# Substitutions in a nanobody against an exosome protein

The target, an exosome protein from Candidatus Methanosuratincola (possibly a single domain): MISKVSMSLICHATEDPRKVEQALLNLLPEGMRGSAQIKYTIARGHHGNEIRVASLEEEGTRAKDAVDYMTKLLPPGDLLRLRDEIDRFFDSRSALFIRFEKQKAYAGSLRLSESDDIIRVKISLQLRKGEDTKSRLLEILSLA

The starting nanobody: EVQLVESGGGLVQAGGSLRLSCVASGIFSEDDFLAWYRQPPGNERDWVATIWVGGTFLADSVKGRFTVSRDNAKNTLYLQMNSLEPEDTATYYCWDFDDDIWGQGTLVTVSS

Here is the predicted structure of the unmutated complex.
């Protein structure tokens, strides 16, 4: 069961904040975008020395709907890779970590990424004790 | 249930080096968003360094002197501090962004 989804990216000082926000919103179904709340976490140091993380969280049914939407946006090759290698995206704390290309998301498309300029998506799961993790992950994400 | 414990602090002369460690009770993955902060005596916490899947980032005040790294096999985040200055005196904390969990801190004192 998907309990929460967190989508985050680094917002560079020279980037247009509206483009950064649109990249995050494009991961959500259109009907959910108006109620989405984007948060900035600022790592503050000496004056003018900041790193900003833009993030968006959804819980419960909204988290499930967001994840379903993302899997619909992925092209077939990326879906196959996600399905075949799902255990590489899973950590021992019952979360999946998926990386998407930030600039593609801004443009309205979605691609898995191995690069540095990414949106990081954390999918928090509730798994039952003793379940086959890989099979259960595929069922939860509707990738079976 | 993730807990973070910092160590490696101490007294060091200016120009010296220290390596701080932050050990997690859980397993770090390459996708974890982890950071070092420091709190100088009587001041607010200041960001020092971040490591995440998108790369590493360092505060301007420590660039060229500090390096952040991790060893996932040991569940340990490191901060290598070289060319230490008295201004680096602070309690150093590690931080997990996703869970908003802080360690208890380790004190670094840099003497002239």
């Amino acid at each position: 069961m998907i309990s929460k989804v967190s989508m985050s990216l680094i917002c560079h000082a020279t980037e247009d904040p509206r483009k950064v926000e649109q990249a995050l919103l494009n991961l959500l179904p259109e009907g959910m975008r108006g109620s989405a709340q984007i948060k900035y976490t600022i790592a503050r140091g000496h004056h003018g020395n900041e790193i900003r993380v833009a993030s968006l969280e959804e819980e419960g049914t909204r988290a499930k709907d967001a994840v379903d939407y993302m899997t619909k946006l992925l092209p077939p090759g990326d879906l196959l890779r996600l399905r075949d290698e799902i255990d590489r995206f899973f950590d021992s704390r019952s979360a999946l970590f998926i990386r998407f290309e930030k600039q593609k998301a801004y443009a309205g498309s979605l691609r898995l990424s191995e690069s540095d300029d990414i949106i990081r998506v954390k999918i928090s799961l509730q798994l039952r004790k003793g379940e086959d993790t890989k099979s259960r992950l595929l069922e939860i994400l509707s990738l079976a | 249930e993730v807990q973070l414990v910092e160590s490696g602090g101490g007294l060091v002369q200016a120009g010296g080096s220290l390596r701080l460690s932050c050990v997690a009770s859980g397993i770090f993955s390459e996708d974890d968003f982890l950071a070092w902060y420091r709190q100088p005596p009587g001041n607010e916490r200041d960001w020092v360094a971040t490591i995440w899947v998108g790369g590493t980032f360092l505060a301007d005040s420590v660039k060229g002197r500090f390096t952040v790294s991790r060893d996932n096999a040991k569940n340990t985040l490191y901060l290598q501090m070289n060319s230490l200055e008295p201004e680096d005196t602070a309690t150093y904390y590690c931080w997990d962004f996703d869970d908003d969990i802080w360690g208890q801190g380790t004190l670094v004192t840099v003497s002239s």

The site spans strands bearing target Ile10, Ile51, Arg99 and Arg120, and loops bearing His46, Asp91 and Arg93. Numbering runs sequentially along each chain, without an antibody scheme. All structures and binding outcomes here are computed, not measured.

## Variant 1

Q: What does F33Y, in CDR1, do to the starting design?

A: It is predicted to be deleterious. Neither design can be placed reliably on the target, so contacts cannot explain the added hydroxyl's cost.

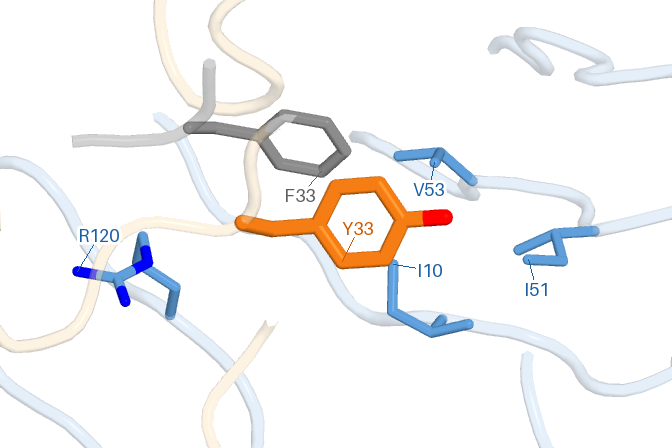
F33Y near target Ile10, Ile51, Val53 and Arg120, with the old side chain gray, the new one orange and target residues blue. In every panel, a dashed line is a polar contact in that particular model; the text goes by what most predictions agree on, which may be fewer bonds.

## Variant 2

Q: How do D32E, G54R, L58G and F97V, spread across the CDRs, fare together?

A: The variant is less likely to bind, by the model. Its placement is still uncertain, and no single substitution can be blamed. The start remains the running best.

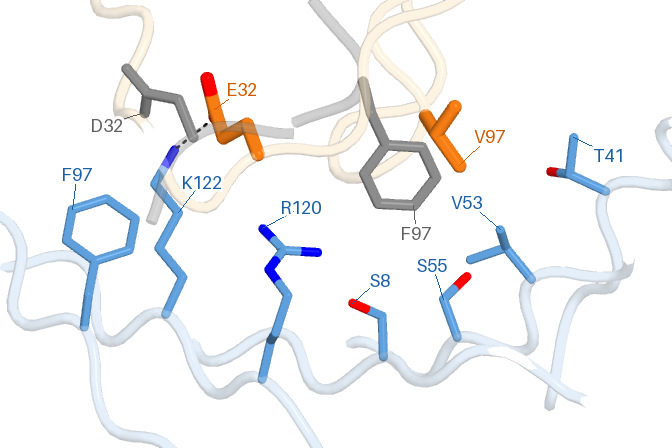
D32E and F97V near target Thr41, Val53, Arg120 and Lys122.

## Variant 3

Q: What follows from W52F and F57Y in CDR2?

A: They are expected to enhance affinity greatly. A definite binding arrangement emerges: binder Phe52 rests against target Leu9, Ile10 and Arg120, while binder Tyr57 covers target Ile10 and Ile51. Aromatic rings suit this largely hydrophobic patch, and phenylalanine may fit where tryptophan is too bulky, though neither change is isolated. This becomes the running best.

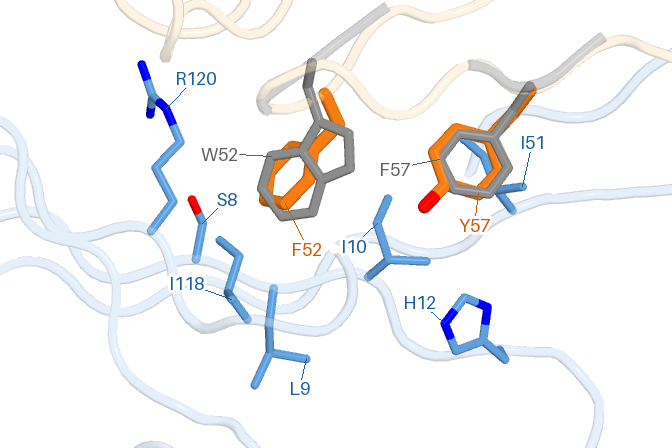
W52F and F57Y near target Leu9, Ile10, Ile51 and Arg120.

## Variant 4

Q: What happens with F97D in CDR3?

A: Predicted affinity falls. Binder Phe97 only grazes target Thr41, Ser55 and Arg120, and aspartate keeps light contact with the first two. Elsewhere, binder Trp47 loses its backbone hydrogen bond with target Arg44, suggesting that the ring helps position the nanobody.

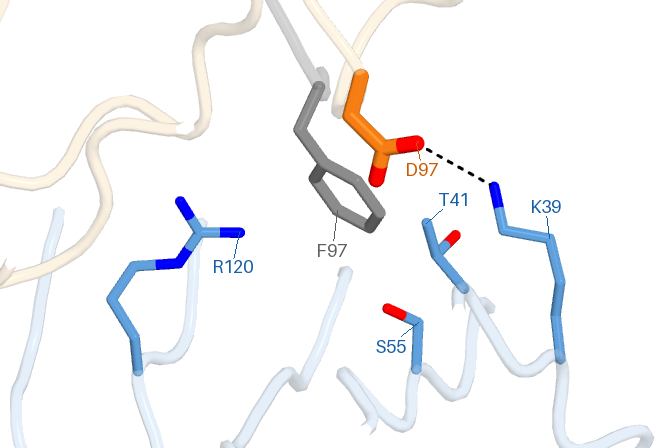
F97D near target Thr41, Ser55 and Arg120.

## Variant 5

Q: How does the design respond to D31Y in CDR1 with D98G in CDR3?

A: The model makes it far less likely to bind. In the running best, binder Asp31 forms a salt bridge with target Arg99, and binder Asp98 pairs with target Arg120 and Lys122. Without these carboxylates, no reliable arrangement remains. Lost charge pairing is a plausible cause, though each substitution's share is unknown.

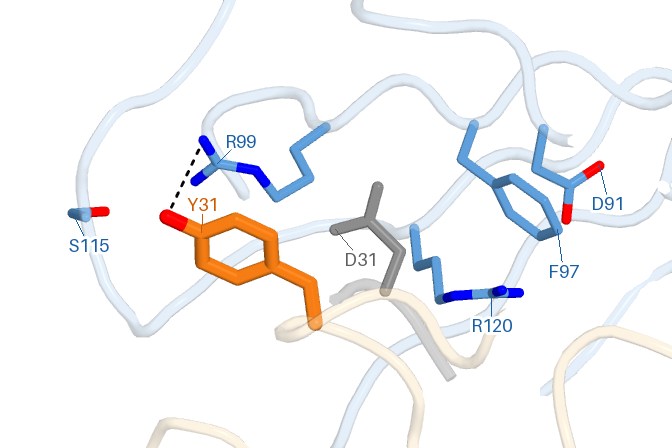
D31Y near target Phe97, Arg99 and Arg120.

## Variant 6

Q: What comes of F28D, E30N, V53A and D100K, which reach all the CDRs?

A: The set is predicted to be beneficial. Binder Asp28 meets target Arg93 and Phe97, where phenylalanine made no lasting contact, despite nearby like-charged Asp91. Binder Asn30 also lies against target Phe97, while binder Lys100 merely brushes target Glu57. Binder Ala53 gives up valine's contact with target Arg120 but gains a backbone hydrogen bond to Arg99.

Binder Asp31 switches its salt bridge from target Arg99 to Arg120, and binder Asp32 takes up Arg99. Better seating of CDR1 may explain the gain, but the credit cannot be divided. All four substitutions carry forward.

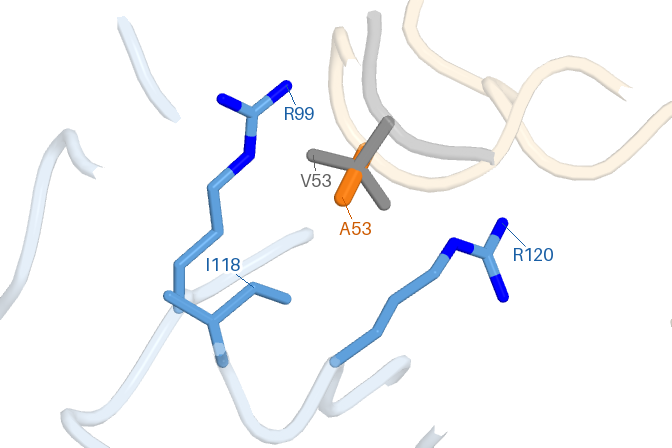
V53A near target Arg99, Ile118 and Arg120.

## Variant 7

Q: What is the effect of A53E and L58N in CDR2?

A: They are expected to reduce affinity. Binder Glu53 forms salt bridges with target Arg99 and Arg120, but binder Asp32 loses its own to those arginines, so the acids may simply compete. Alanine's backbone hydrogen bond to target Arg99 also disappears, as does the one from binder position 58 to target Asn49.

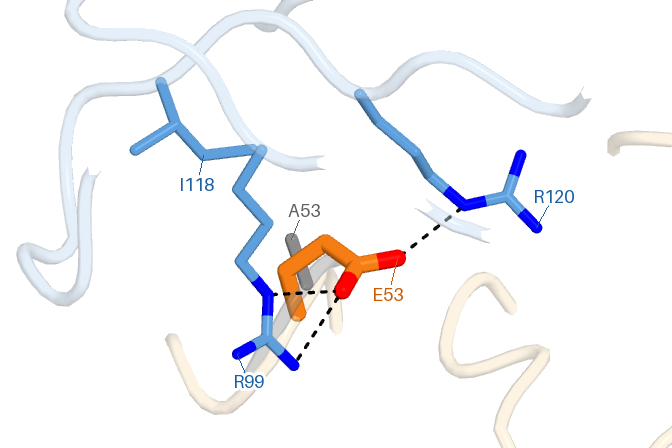
A53E near target Arg99, Ile118 and Arg120.

## Variant 8

Q: How do D28N, S29W and F33L in CDR1 combine with A53P in CDR2?

A: The combination is predicted to be strongly deleterious. Binder Asn28 leaves target Arg93 and Phe97, Trp29 drops serine's hydrogen bonds to target Asp91, and Leu33 no longer reaches target Arg120. Binder Pro53, lacking an amide hydrogen, loses the backbone bond to target Arg99. Binder Asp32 also loses its salt bridges. Any of these could contribute.

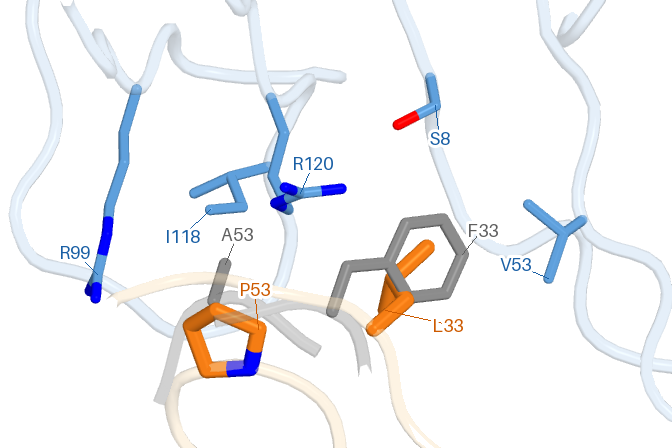
A53P and F33L near target Val53, Arg99, Ile118 and Arg120.

## Variant 9

Q: What does D98G do alone?

A: Binding becomes less likely, by the model. Binder Asp98 pairs with target Arg120 and Lys122, whereas glycine holds no lasting contact. Binder Asp32 also lets go of target Arg120, and framework Asp46 loses its hydrogen bond to target His46. The carboxylate appears to anchor CDR3 against this basic patch.

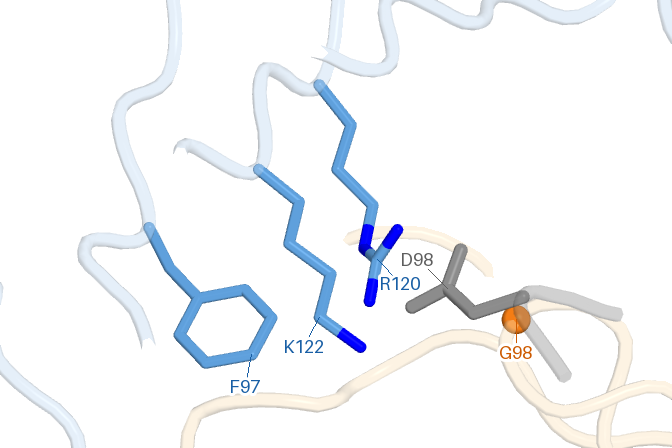
D98G near target Arg120 and Lys122.

## Variant 10

Q: What results from I27D and D28R in CDR1 with T50Y and F52Y in CDR2?

A: A large drop in affinity is expected. Binder Asp27 only skims target Ser92, and binder Arg28 trades contact with target Arg93 and Phe97 for a backbone hydrogen bond to Ser92. Binder Tyr50 adds contact with target Ile10. Binder Tyr52 hydrogen-bonds to the backbone of target Ile118 but leaves Ser8 and Leu9.

Meanwhile, backbone bonds from binder Ser29, Trp47 and Leu58 vanish. The larger side chains may push the nanobody out of register.

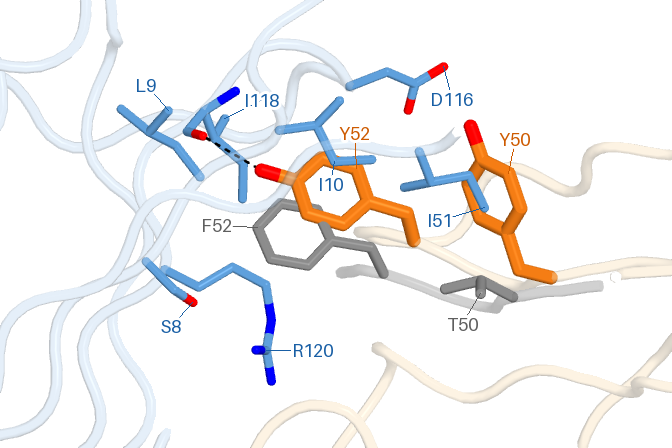
F52Y and T50Y near target Leu9, Ile10, Ile51 and Ile118.

## Variant 11

Q: How does the design fare with I27R in CDR1 and A59K in CDR2?

A: The pair is predicted to be deleterious. Both original residues touch the target only lightly. Binder Arg27 now lies near like-charged target Arg120, and binder Lys59 finds no stable partner. Framework Asp46 and Trp47 lose their hydrogen bonds to target His46 and Arg44. Added positive charge may suit this arginine-rich surface poorly.

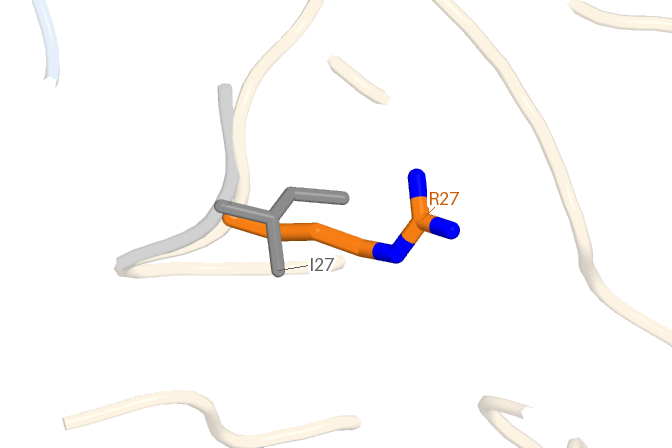
I27R, with no target residue close enough to be drawn.

## Variant 12

Q: What does F33V do in CDR1?

A: It is expected to enhance affinity. Binder Val33 keeps phenylalanine's contact with target Arg120 but not with target Val53. Nearby, binder Asp28 gains hydrogen bonds to target Ser92, while binder Ser29 exchanges its bonds to target Asp91 for contact with target Phe97. The smaller side chain may let CDR1 settle differently, although these trades do not clearly explain the gain. This is the new running best.

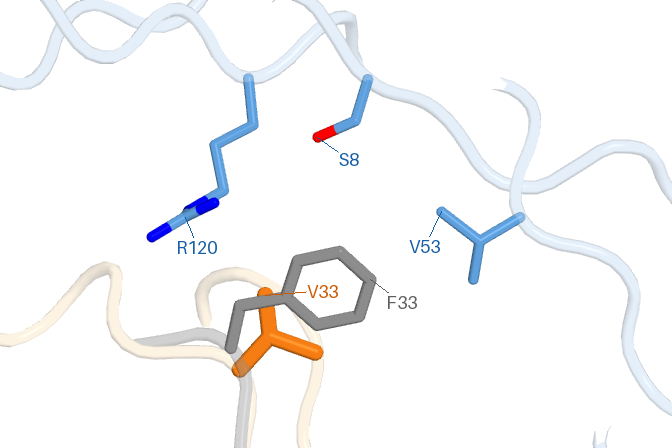
F33V near target Ser8, Val53 and Arg120.

## Variant 13

Q: What follows from D32N in CDR1 with F52Y in CDR2?

A: By the model, the variant is much less likely to bind. Binder Asp32 now pairs with target Arg93, a salt bridge that neutral asparagine cannot make. Binder Tyr52 retains only target Ile10 from phenylalanine's broad footprint. Binder Tyr57 also slips off that isoleucine, and binder Asp98 loses target Lys122. As in variant 10, the hydroxyl may displace the ring, but F52Y is not isolated in either.

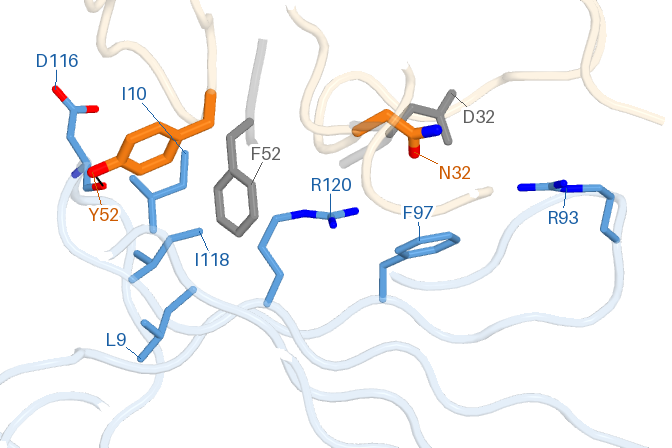
F52Y and D32N near target Ile10, Arg93, Ile118 and Arg120.

## Variant 14

Q: What is the effect of F52I and A59I in CDR2?

A: They are predicted to be highly deleterious, and the model can no longer place the nanobody reliably. Branched isoleucine probably cannot reproduce the flat ring's fit against target Ser8, Leu9, Ile10, Val53 and Arg120. Extra bulk at binder position 59, where alanine just reaches target Gly45 and Asn49, could also matter.

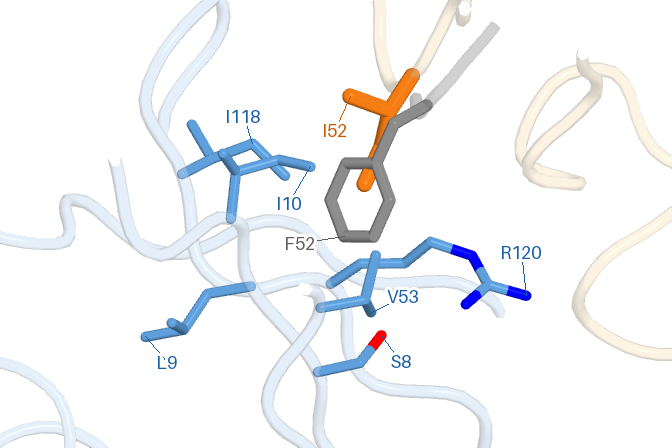
F52I near target Leu9, Ile10, Val53 and Arg120.

## Variant 15

Q: What does D32E do alone?

A: It is predicted to be about neutral. Binder Glu32 keeps the salt bridge to target Arg93 and reaches target Arg120, Lys122 and Phe97, but also approaches like-charged Asp91. Repulsion and the longer chain's flexibility may offset the new pairings. The running best keeps aspartate.

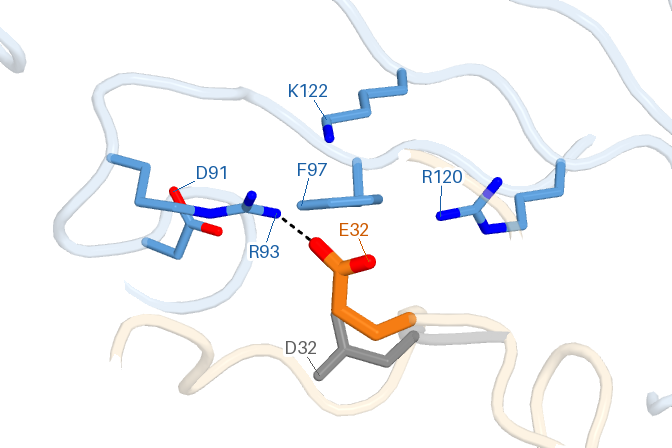
D32E near target Asp91, Arg93, Arg120 and Lys122.

## Variant 16

Q: What happens with Y57L in CDR2?

A: It is expected to reduce affinity sharply. Binder Tyr57 lies across target Ile10, His12 and Ile51, but with leucine no dependable arrangement is found. Hydrophobicity alone seems insufficient here, and tyrosine's broad ring, perhaps with its hydroxyl, appears important.

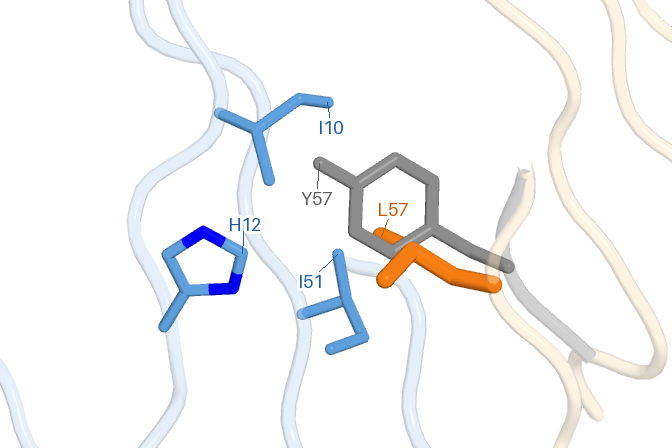
Y57L near target Ile10, His12 and Ile51.

## What this target wants from a binder

Variant 12 is the overall best, carrying F28D, E30N, F33V, W52F, V53A, F57Y and D100K. It has a confidently modelled interface and is predicted to be far more likely to bind than the start.

Its sequence: EVQLVESGGGLVQAGGSLRLSCVASGIDSNDDVLAWYRQPPGNERDWVATIFAGGTYLADSVKGRFTVSRDNAKNTLYLQMNSLEPEDTATYYCWDFDDKIWGQGTLVTVSS

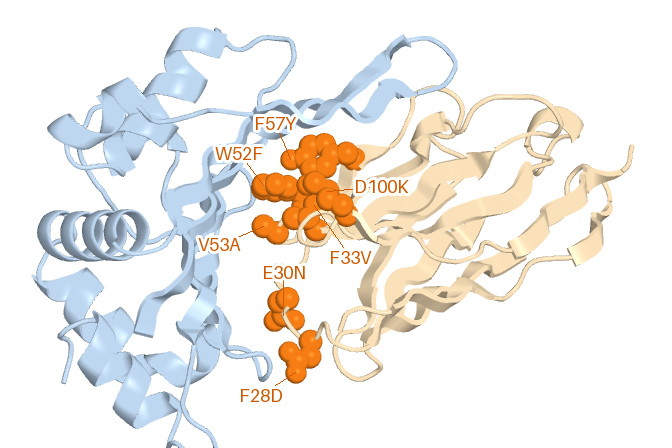
The final complex, with the target pale blue, the binder pale orange and side chains that differ from the start as orange spheres.

The predictions favor an aromatic CDR2, with binder Phe52 and Tyr57 over the hydrophobic patch around target Ile10. Beside it, they favor acids facing basic residues: binder Asp31 at target Arg99, Asp32 or Glu32 at target Arg93, and Asp98 at target Arg120 and Lys122.

Valine is preferred to phenylalanine at binder position 33, and phenylalanine to aspartate at 97. The best design also keeps Asp28 hydrogen-bonded to target Ser92, and backbone bonds from binder Trp47, Ala53 and Leu58 to target Arg44, Arg99 and Asn49, respectively.

The predictions argue against leucine at binder position 57 and glycine at 98. Less certainly, since these changes come in groups, they discourage tyrosine or isoleucine at 52, glutamate or proline at 53, uncharged residues at 31 and 32, and arginine at 27 or 28. Extra salt bridges do not by themselves raise predicted affinity, so a new contact should be weighed against those it displaces.